# Side-chain requirements for a helical minibinder against HPr

The site considered here on the phosphocarrier protein HPr, from the Terrabacteria group, places exposed aliphatic side chains beside long, positively charged ones. A binder must cover the nonpolar surface while leaving the neighbouring charges either paired or within reach of water. Every structure and every effect on binding described here is computed, and none is measured.

Target sequence: MLSKEIMIKNKTGLHARPAAQFVKEAAKFKSAISIEFKEKKVNAKSIIHVLSAGIAAGSIIHLSAEGEDEQQAIERLSEVIEKFEE

Starting minibinder, 65 residues: SRIRRRLRRMIRIVDRLRIRLTRIIVSVVKMGGSREARRILRSLAKTFFRLSDISDELRRRYRAA

In silico complex, binder last:
């Protein structure tokens, strides 16, 4: 299992279009992917769970991946978060 | 241009719809885990992704115009 601490810097957070982009990308990996926020674990492959988590700009999250492609998942999803335009 | 103004208006409409849809999704989640609520949530999730795809397409066209 790999885990990485990420600050959500985009104005929108993990909502709306950024959330859709993230969840779509997460779904491409075989690893189990979760976000820990405020001591709760969220299934990163579920748009409903991600939207319900209330992850706003300035939030600190822990992105976790466990599986055969866990390193690629962490690297790619971190890049997706870093490249949010809104 | 006329095309760019039209695309910008469409983008704003779609963005507003995404915000409203998110509020609906959160409200349905708060209703609990009934079979009907889960079916509605699956439909709402599908619509959410469709709106996101539409927004991406409109933004591509806006940049190309």
């Amino acid at each position: 299992m790999l885990s990485k601490e990420i600050m959500i810097k985009n104005k929108t957070g993990l909502h709306a279009r950024p959330a859709a982009q993230f969840v779509k990308e997460a779904a491409k990996f075989k690893s189990a992917i979760s976000i820990e926020f405020k001591e709760k674990k969220v299934n990163a492959k579920s748009i409903i769970h991600v939207l319900s988590a209330g992850i706003a700009a300035g939030s600190i999250i822990h992105l976790s991946a466990e599986g055969e492609d866990e390193q690629q998942a962490i690297e790619r999803l971190s890049e997706v978060i870093e490249k949010f335009e809104e | 241009s006329r095309i760019r103004r039209r695309l910008r208006r469409m983008i704003r409409i779609v963005d507003r719809l995404r915000i409203r849809l998110t509020r609906i999704i959160v409200s349905v989640v708060k209703m609990g885990g009934s079979r009907e609520a889960r079916r509605i949530l699956r439909s709402l999730a599908k619509t959410f992704f469709r709106l996101s795809d539409i927004s991406d397409e409109l933004r591509r066209r806006y940049r190309a115009a």

In the starting model, binder T22 and I25 on helix 1, with L41, A45, F48 and F49 on helix 2, cover a nonpolar patch centred on target I47, I48 and L51. Binder R18, D53, D56 and R59 face a charged rim formed by target R17, K24 and E86. Each design is made from the running best and compared with it.

## Helix 2 over the nonpolar patch

The design combining F48A and F49Y ranks far lower than the start. Binder F48 originally lies among target A16, A20, I47 and L51, and F49 against target A20, V23, K24 and I47. The variant cannot be placed reliably on the target. Removing one ring could leave a cavity, and adding a hydroxyl to the other could bury a polar group, but the two effects cannot be separated.

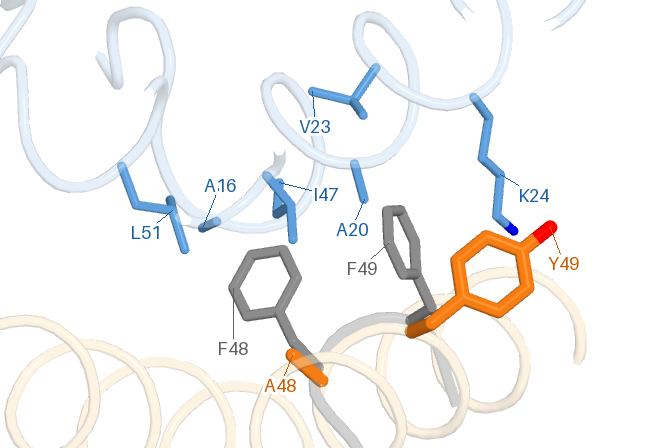
F48A and F49Y laid onto the earlier pose, with old side chains in gray, new ones in orange, and target A16, A20, V23, K24, I47 and L51 in blue. In every panel, a dashed line is a polar contact in that particular model; a bond that most other predictions lack is treated as absent in the text.

With A45L, predicted binding is much weaker. The methyl group of binder A45 rests against target I48, whereas the leucine variant has no dependable bound pose. Helix 2 probably passes too close to the target here to admit a larger, branched side chain.

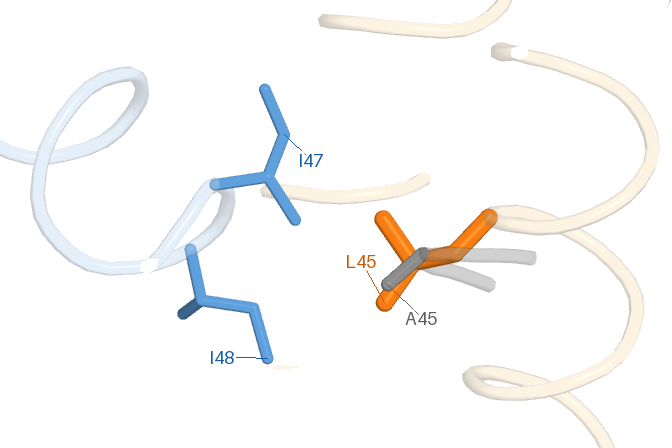
A45L beside target I47 and I48.

A45F is also predicted to bind far worse. A rigid ring replaces the methyl that meets target I48, and the binder's placement again becomes uncertain. This supports the inference that space is scarce, and the starting design remains the running best.

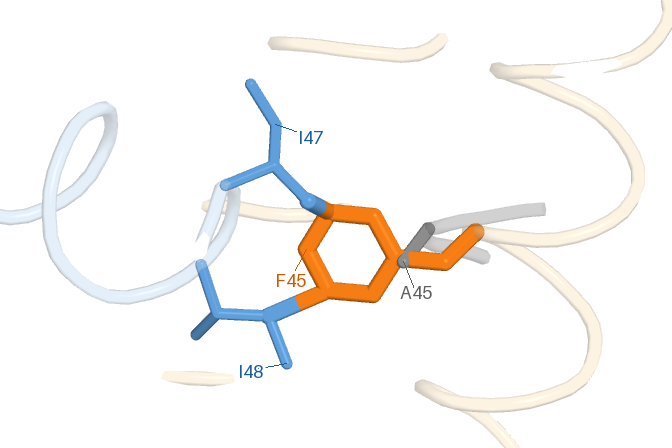
A45F beside target I47 and I48.

When L21V and F49M are made together, the modelled interaction gets stronger. Binder position 21, on helix 1, has no persistent target contact before or after. M49 retains the ring's contacts with target A20, K24 and I47 but not V23. Elsewhere, the charge of binder R18 no longer lies close to target R17, and binder R59 loses its salt bridge to target E86. Flexible methionine may fit better, or valine may adjust how the helices pack; neither is tested alone. Both substitutions are carried forward.

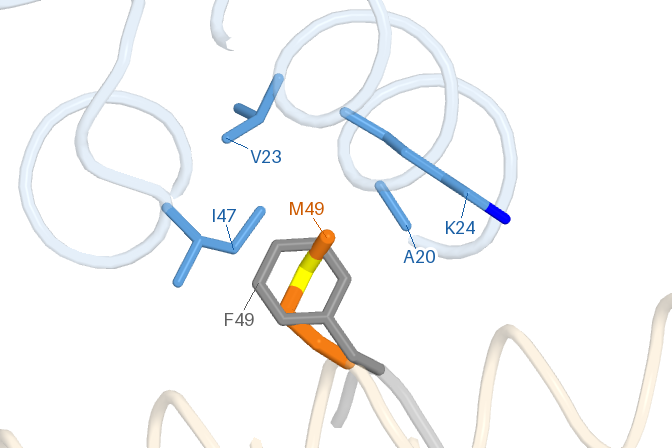
F49M among target A20, V23, K24 and I47.

L41V is expected to reduce affinity. The shorter side chain on helix 2 still reaches target I48, but binder I25 loses its contact with that residue. Leucine may therefore help to arrange the two helices around target I48.

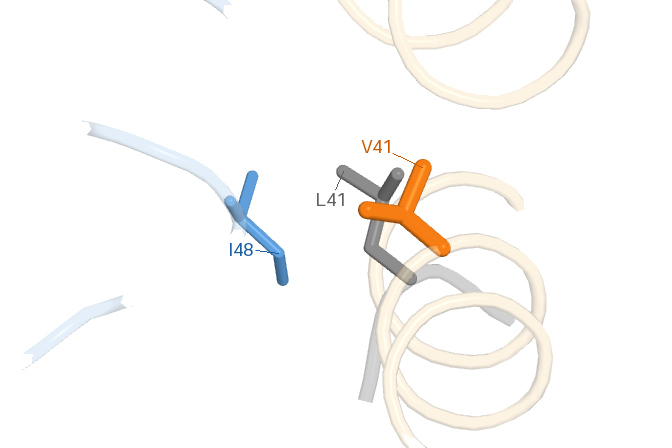
L41V next to target I48.

The M49L design ranks lower. Leucine preserves the contacts with target A20 and I47 but loses that with K24. Methionine's longer, unbranched chain may reach the lysine's hydrocarbon stem more easily, and it stays in the running best.

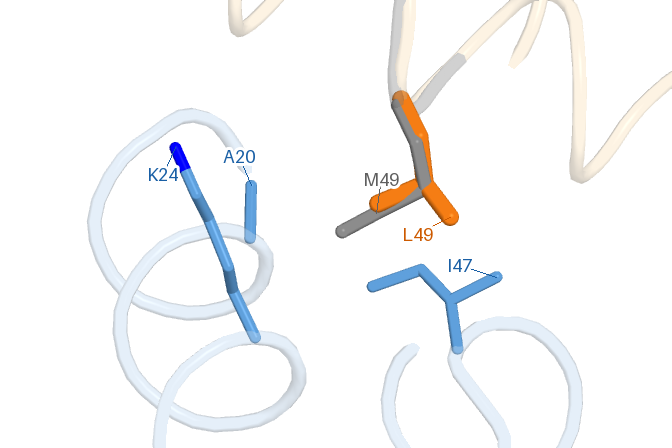
M49L with target A20, K24 and I47.

## Around target A16 and R17

Pairing R18Y with D53Y leaves predicted binding about the same. On helix 1, Y18 touches target A16 as well as R17, while on helix 2, Y53 trades a salt bridge with target K24 for simple packing. Binder R59 regains its bridge to target E86, although binder D15 also approaches that like charge. Gains and losses may cancel, and neither substitution is kept.

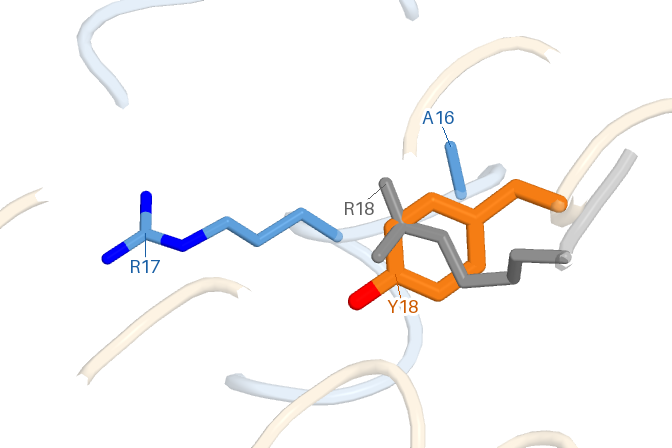
R18Y near target A16 and R17.

I25V with F48M makes the modelled interaction much weaker. Binder I25 had touched target I48, and F48 had spanned target A16, A20, I47 and L51; no trustworthy pose emerges for the variant. Both designs that replace F48 thus fare badly, which suggests that its broad ring matters, although each carries a second substitution.

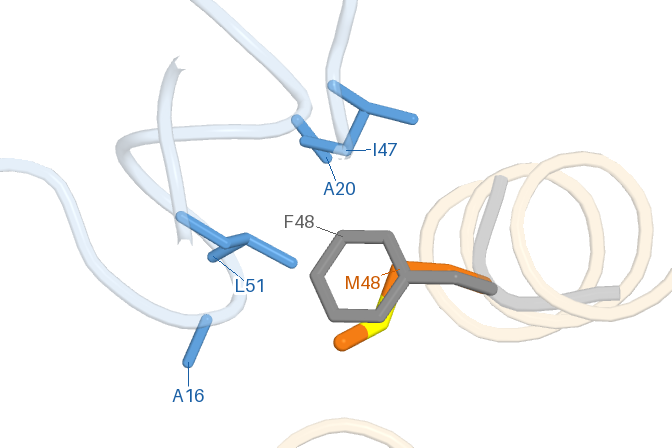
F48M among target A16, A20, I47 and L51.

R59Y ranks about level with the running best. Tyrosine at this helix 2 position still lies against target R17, without the repulsion between two arginines, and binder R63 gains a salt bridge to target E85. The contacts do not explain why this brings no benefit, and R59 is retained.

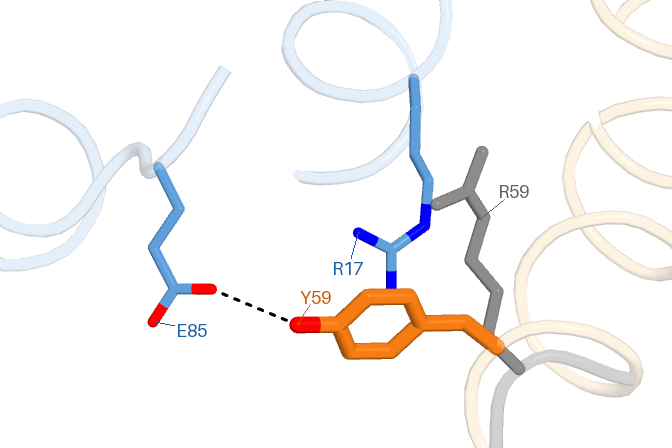
R59Y with target R17 and E85.

The R18M design is predicted to bind far better. Where arginine touched only target R17, methionine meets both A16 and R17. Binder S52 gains a hydrogen bond to target K24, and binder R59 pairs with target E86, though binder D15 also nears that acid. A neutral, flexible chain plausibly suits an alanine methyl and an arginine stem better than a positive one does. Tyrosine reached the same residues without a gain, so either shape matters too or the accompanying D53Y masked a benefit. R18M joins the running best.

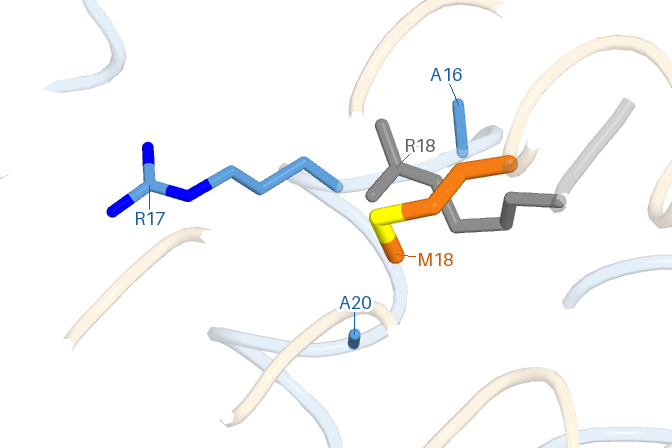
R18M near target A16, R17 and A20.

## Target K24 and the adjoining patch

D53W has little effect on expected affinity and is not kept. The aspartate's salt bridge to target K24 gives way to contact between the indole and that lysine. Exposed ion pairs compete with water and often contribute little, which may explain the even exchange.

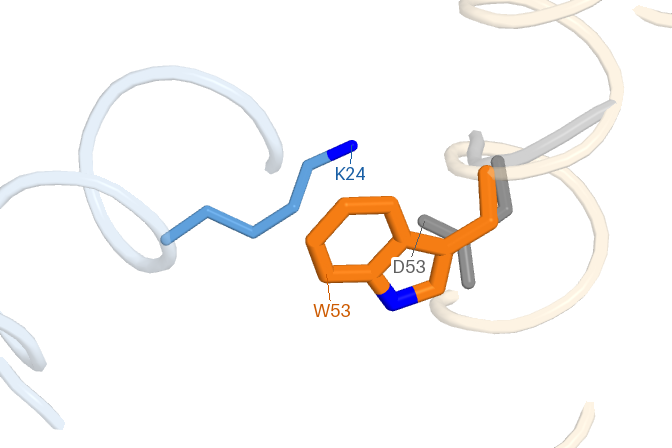
D53W beside target K24.

Predicted binding is weaker with A45M. Methionine touches target I47 in addition to the I48 that alanine meets, so broader contact is no guarantee of improvement. It probably bends into a space that leucine and phenylalanine could not enter, but at some cost in strain.

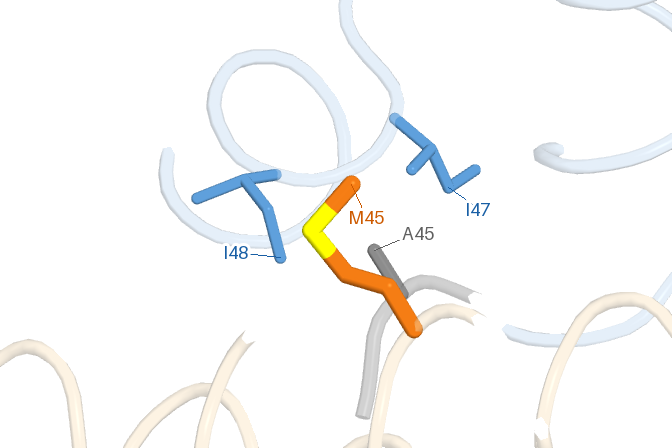
A45M beside target I47 and I48.

For S52D, on helix 2, the ranking is essentially unchanged. Serine's hydrogen bond to target K24 is replaced by salt bridges to target R17 and K24, with packing against A20 and K24. Both the new aspartate and binder D56 also hydrogen-bond to target Q21. The cost of stripping water from a carboxylate may offset these additions, and the binder keeps S52.

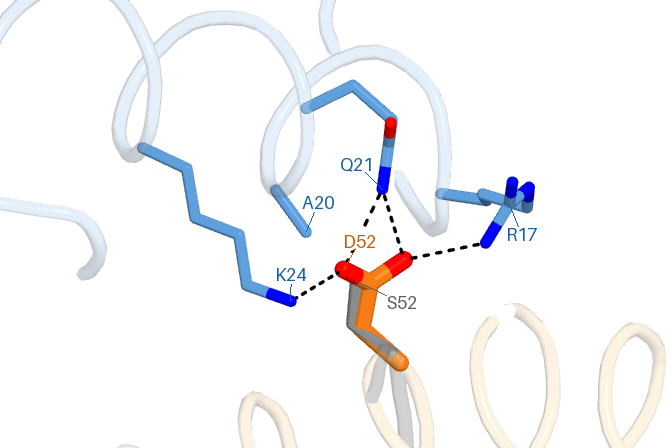
S52D among target R17, A20, Q21 and K24.

Together, D53Y and S55Y are expected to reduce affinity greatly. Binder S55 only grazes target R17, whereas Y55 lies against it and forms a hydrogen bond. However, Y53 gives up the salt bridge to target K24 and scarcely reaches it. Target R17 loses its bridge to binder D56 and its packing with binder R59, and binder M49 leaves target A20. Since D53Y appeared earlier in a neutral pair, Y55 or the combination may be crowding the rim.

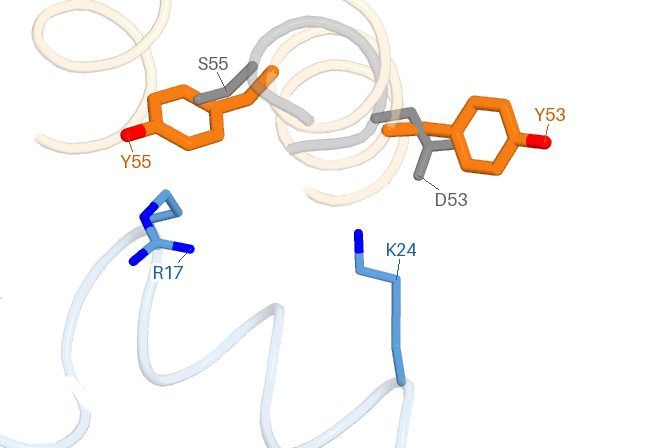
D53Y and S55Y with target R17 and K24.

## The flanks of the site

I25S is predicted to bind about as well as the running best and is not adopted. Isoleucine on helix 1 leans on target I48, which serine hardly reaches. Binder S55 gains contact with target R17, and binder D15 moves away from target E86. Meanwhile, binder F48 loses target A20, and binder S52 its hydrogen bond to target K24. The interface appears able to resettle without bulk at position 25.

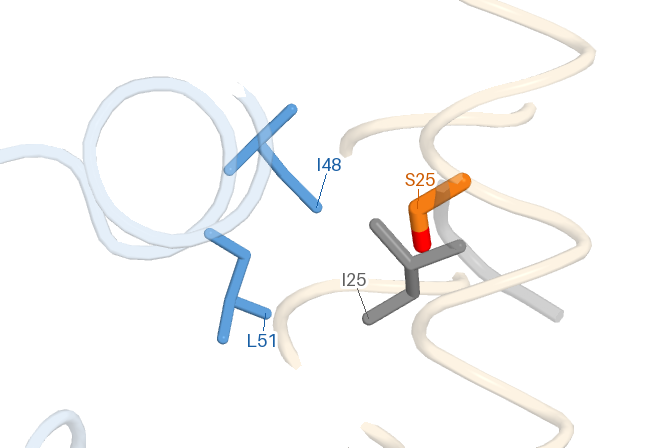
I25S near target I48 and L51.

With R59W, the modelled interaction holds roughly steady. Tryptophan stays against target R17, shedding both the repulsion from it and the salt bridge to target E86, changes that may balance. Contacts from binder M18, F48 and S52 to target R17, A20 and K24, respectively, also lapse without evident cost. R59 stays.

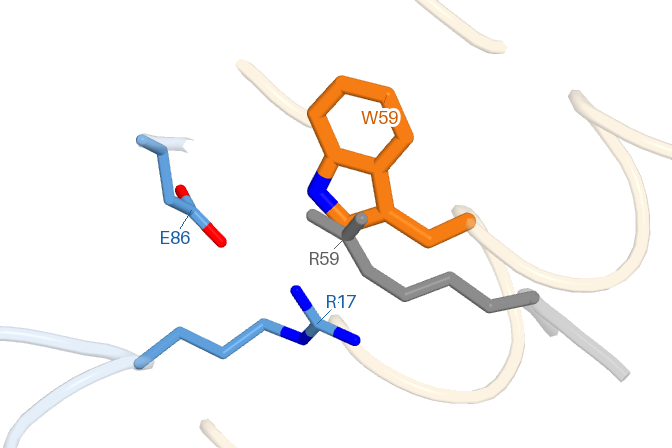
R59W with target R17 and E86.

The T22A design ranks higher and becomes the running best. Both threonine and alanine at this helix 1 position touch target L51, so the contacts alone do not explain the gain. Alanine favours helix formation and brings no hydroxyl to a nonpolar surface, and either property could contribute.

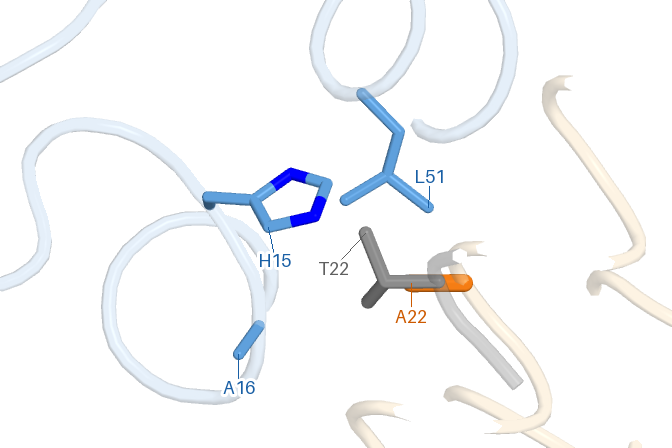
T22A near target H15, A16 and L51.

Made in this background, M49L leaves predicted binding about where it was, and methionine is retained. Leucine again keeps target A20 and I47 while losing K24. The same loss accompanied a lower rank earlier, so the value of that contact seems to depend on the rest of the binder.

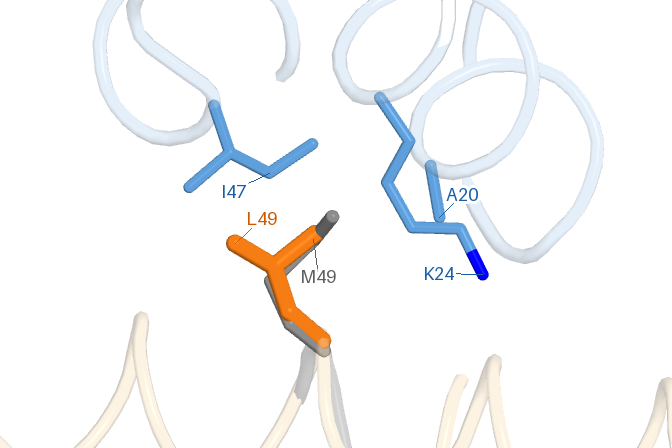
M49L beside target A20, K24 and I47.

## The interface as a whole

The best design overall carries R18M, L21V, T22A and F49M. It ranks far higher than the start, and its interface is modelled with confidence.

Final sequence: SRIRRRLRRMIRIVDRLMIRVARIIVSVVKMGGSREARRILRSLAKTFMRLSDISDELRRRYRAA

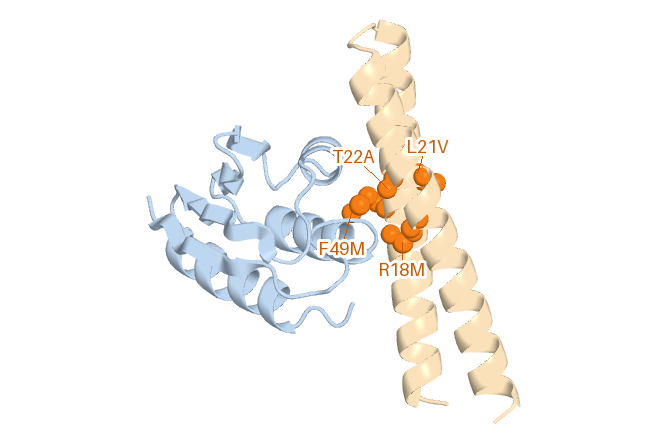
The final complex, with the target in pale blue, the binder in pale orange and the side chains that differ from the start as orange spheres.

Over the nonpolar patch, the predictions favour a close fit. They point to phenylalanine at binder position 48, spanning target A16, A20, I47 and L51, although that evidence comes from paired substitutions. Alanine is preferred at binder position 45, against target I48, and at 22, against target L51. Methionine suits binder position 49, where leucine matches it in only one background, and leucine is preferred to valine at 41, perhaps for an indirect reason. Binder position 25 tolerates a small polar residue.

At the charged rim, the clearest predicted gain comes from methionine in place of arginine at binder position 18, beside target R17. Binder S52, D53, S55 and D56 supply polar partners for target R17 and K24, and neither extra charge at 52 nor a single aromatic substitution at 53 or 59 improves on that arrangement. The predictions argue against enlarging binder position 45, removing the ring at 48, and placing tyrosines at 53 and 55 together.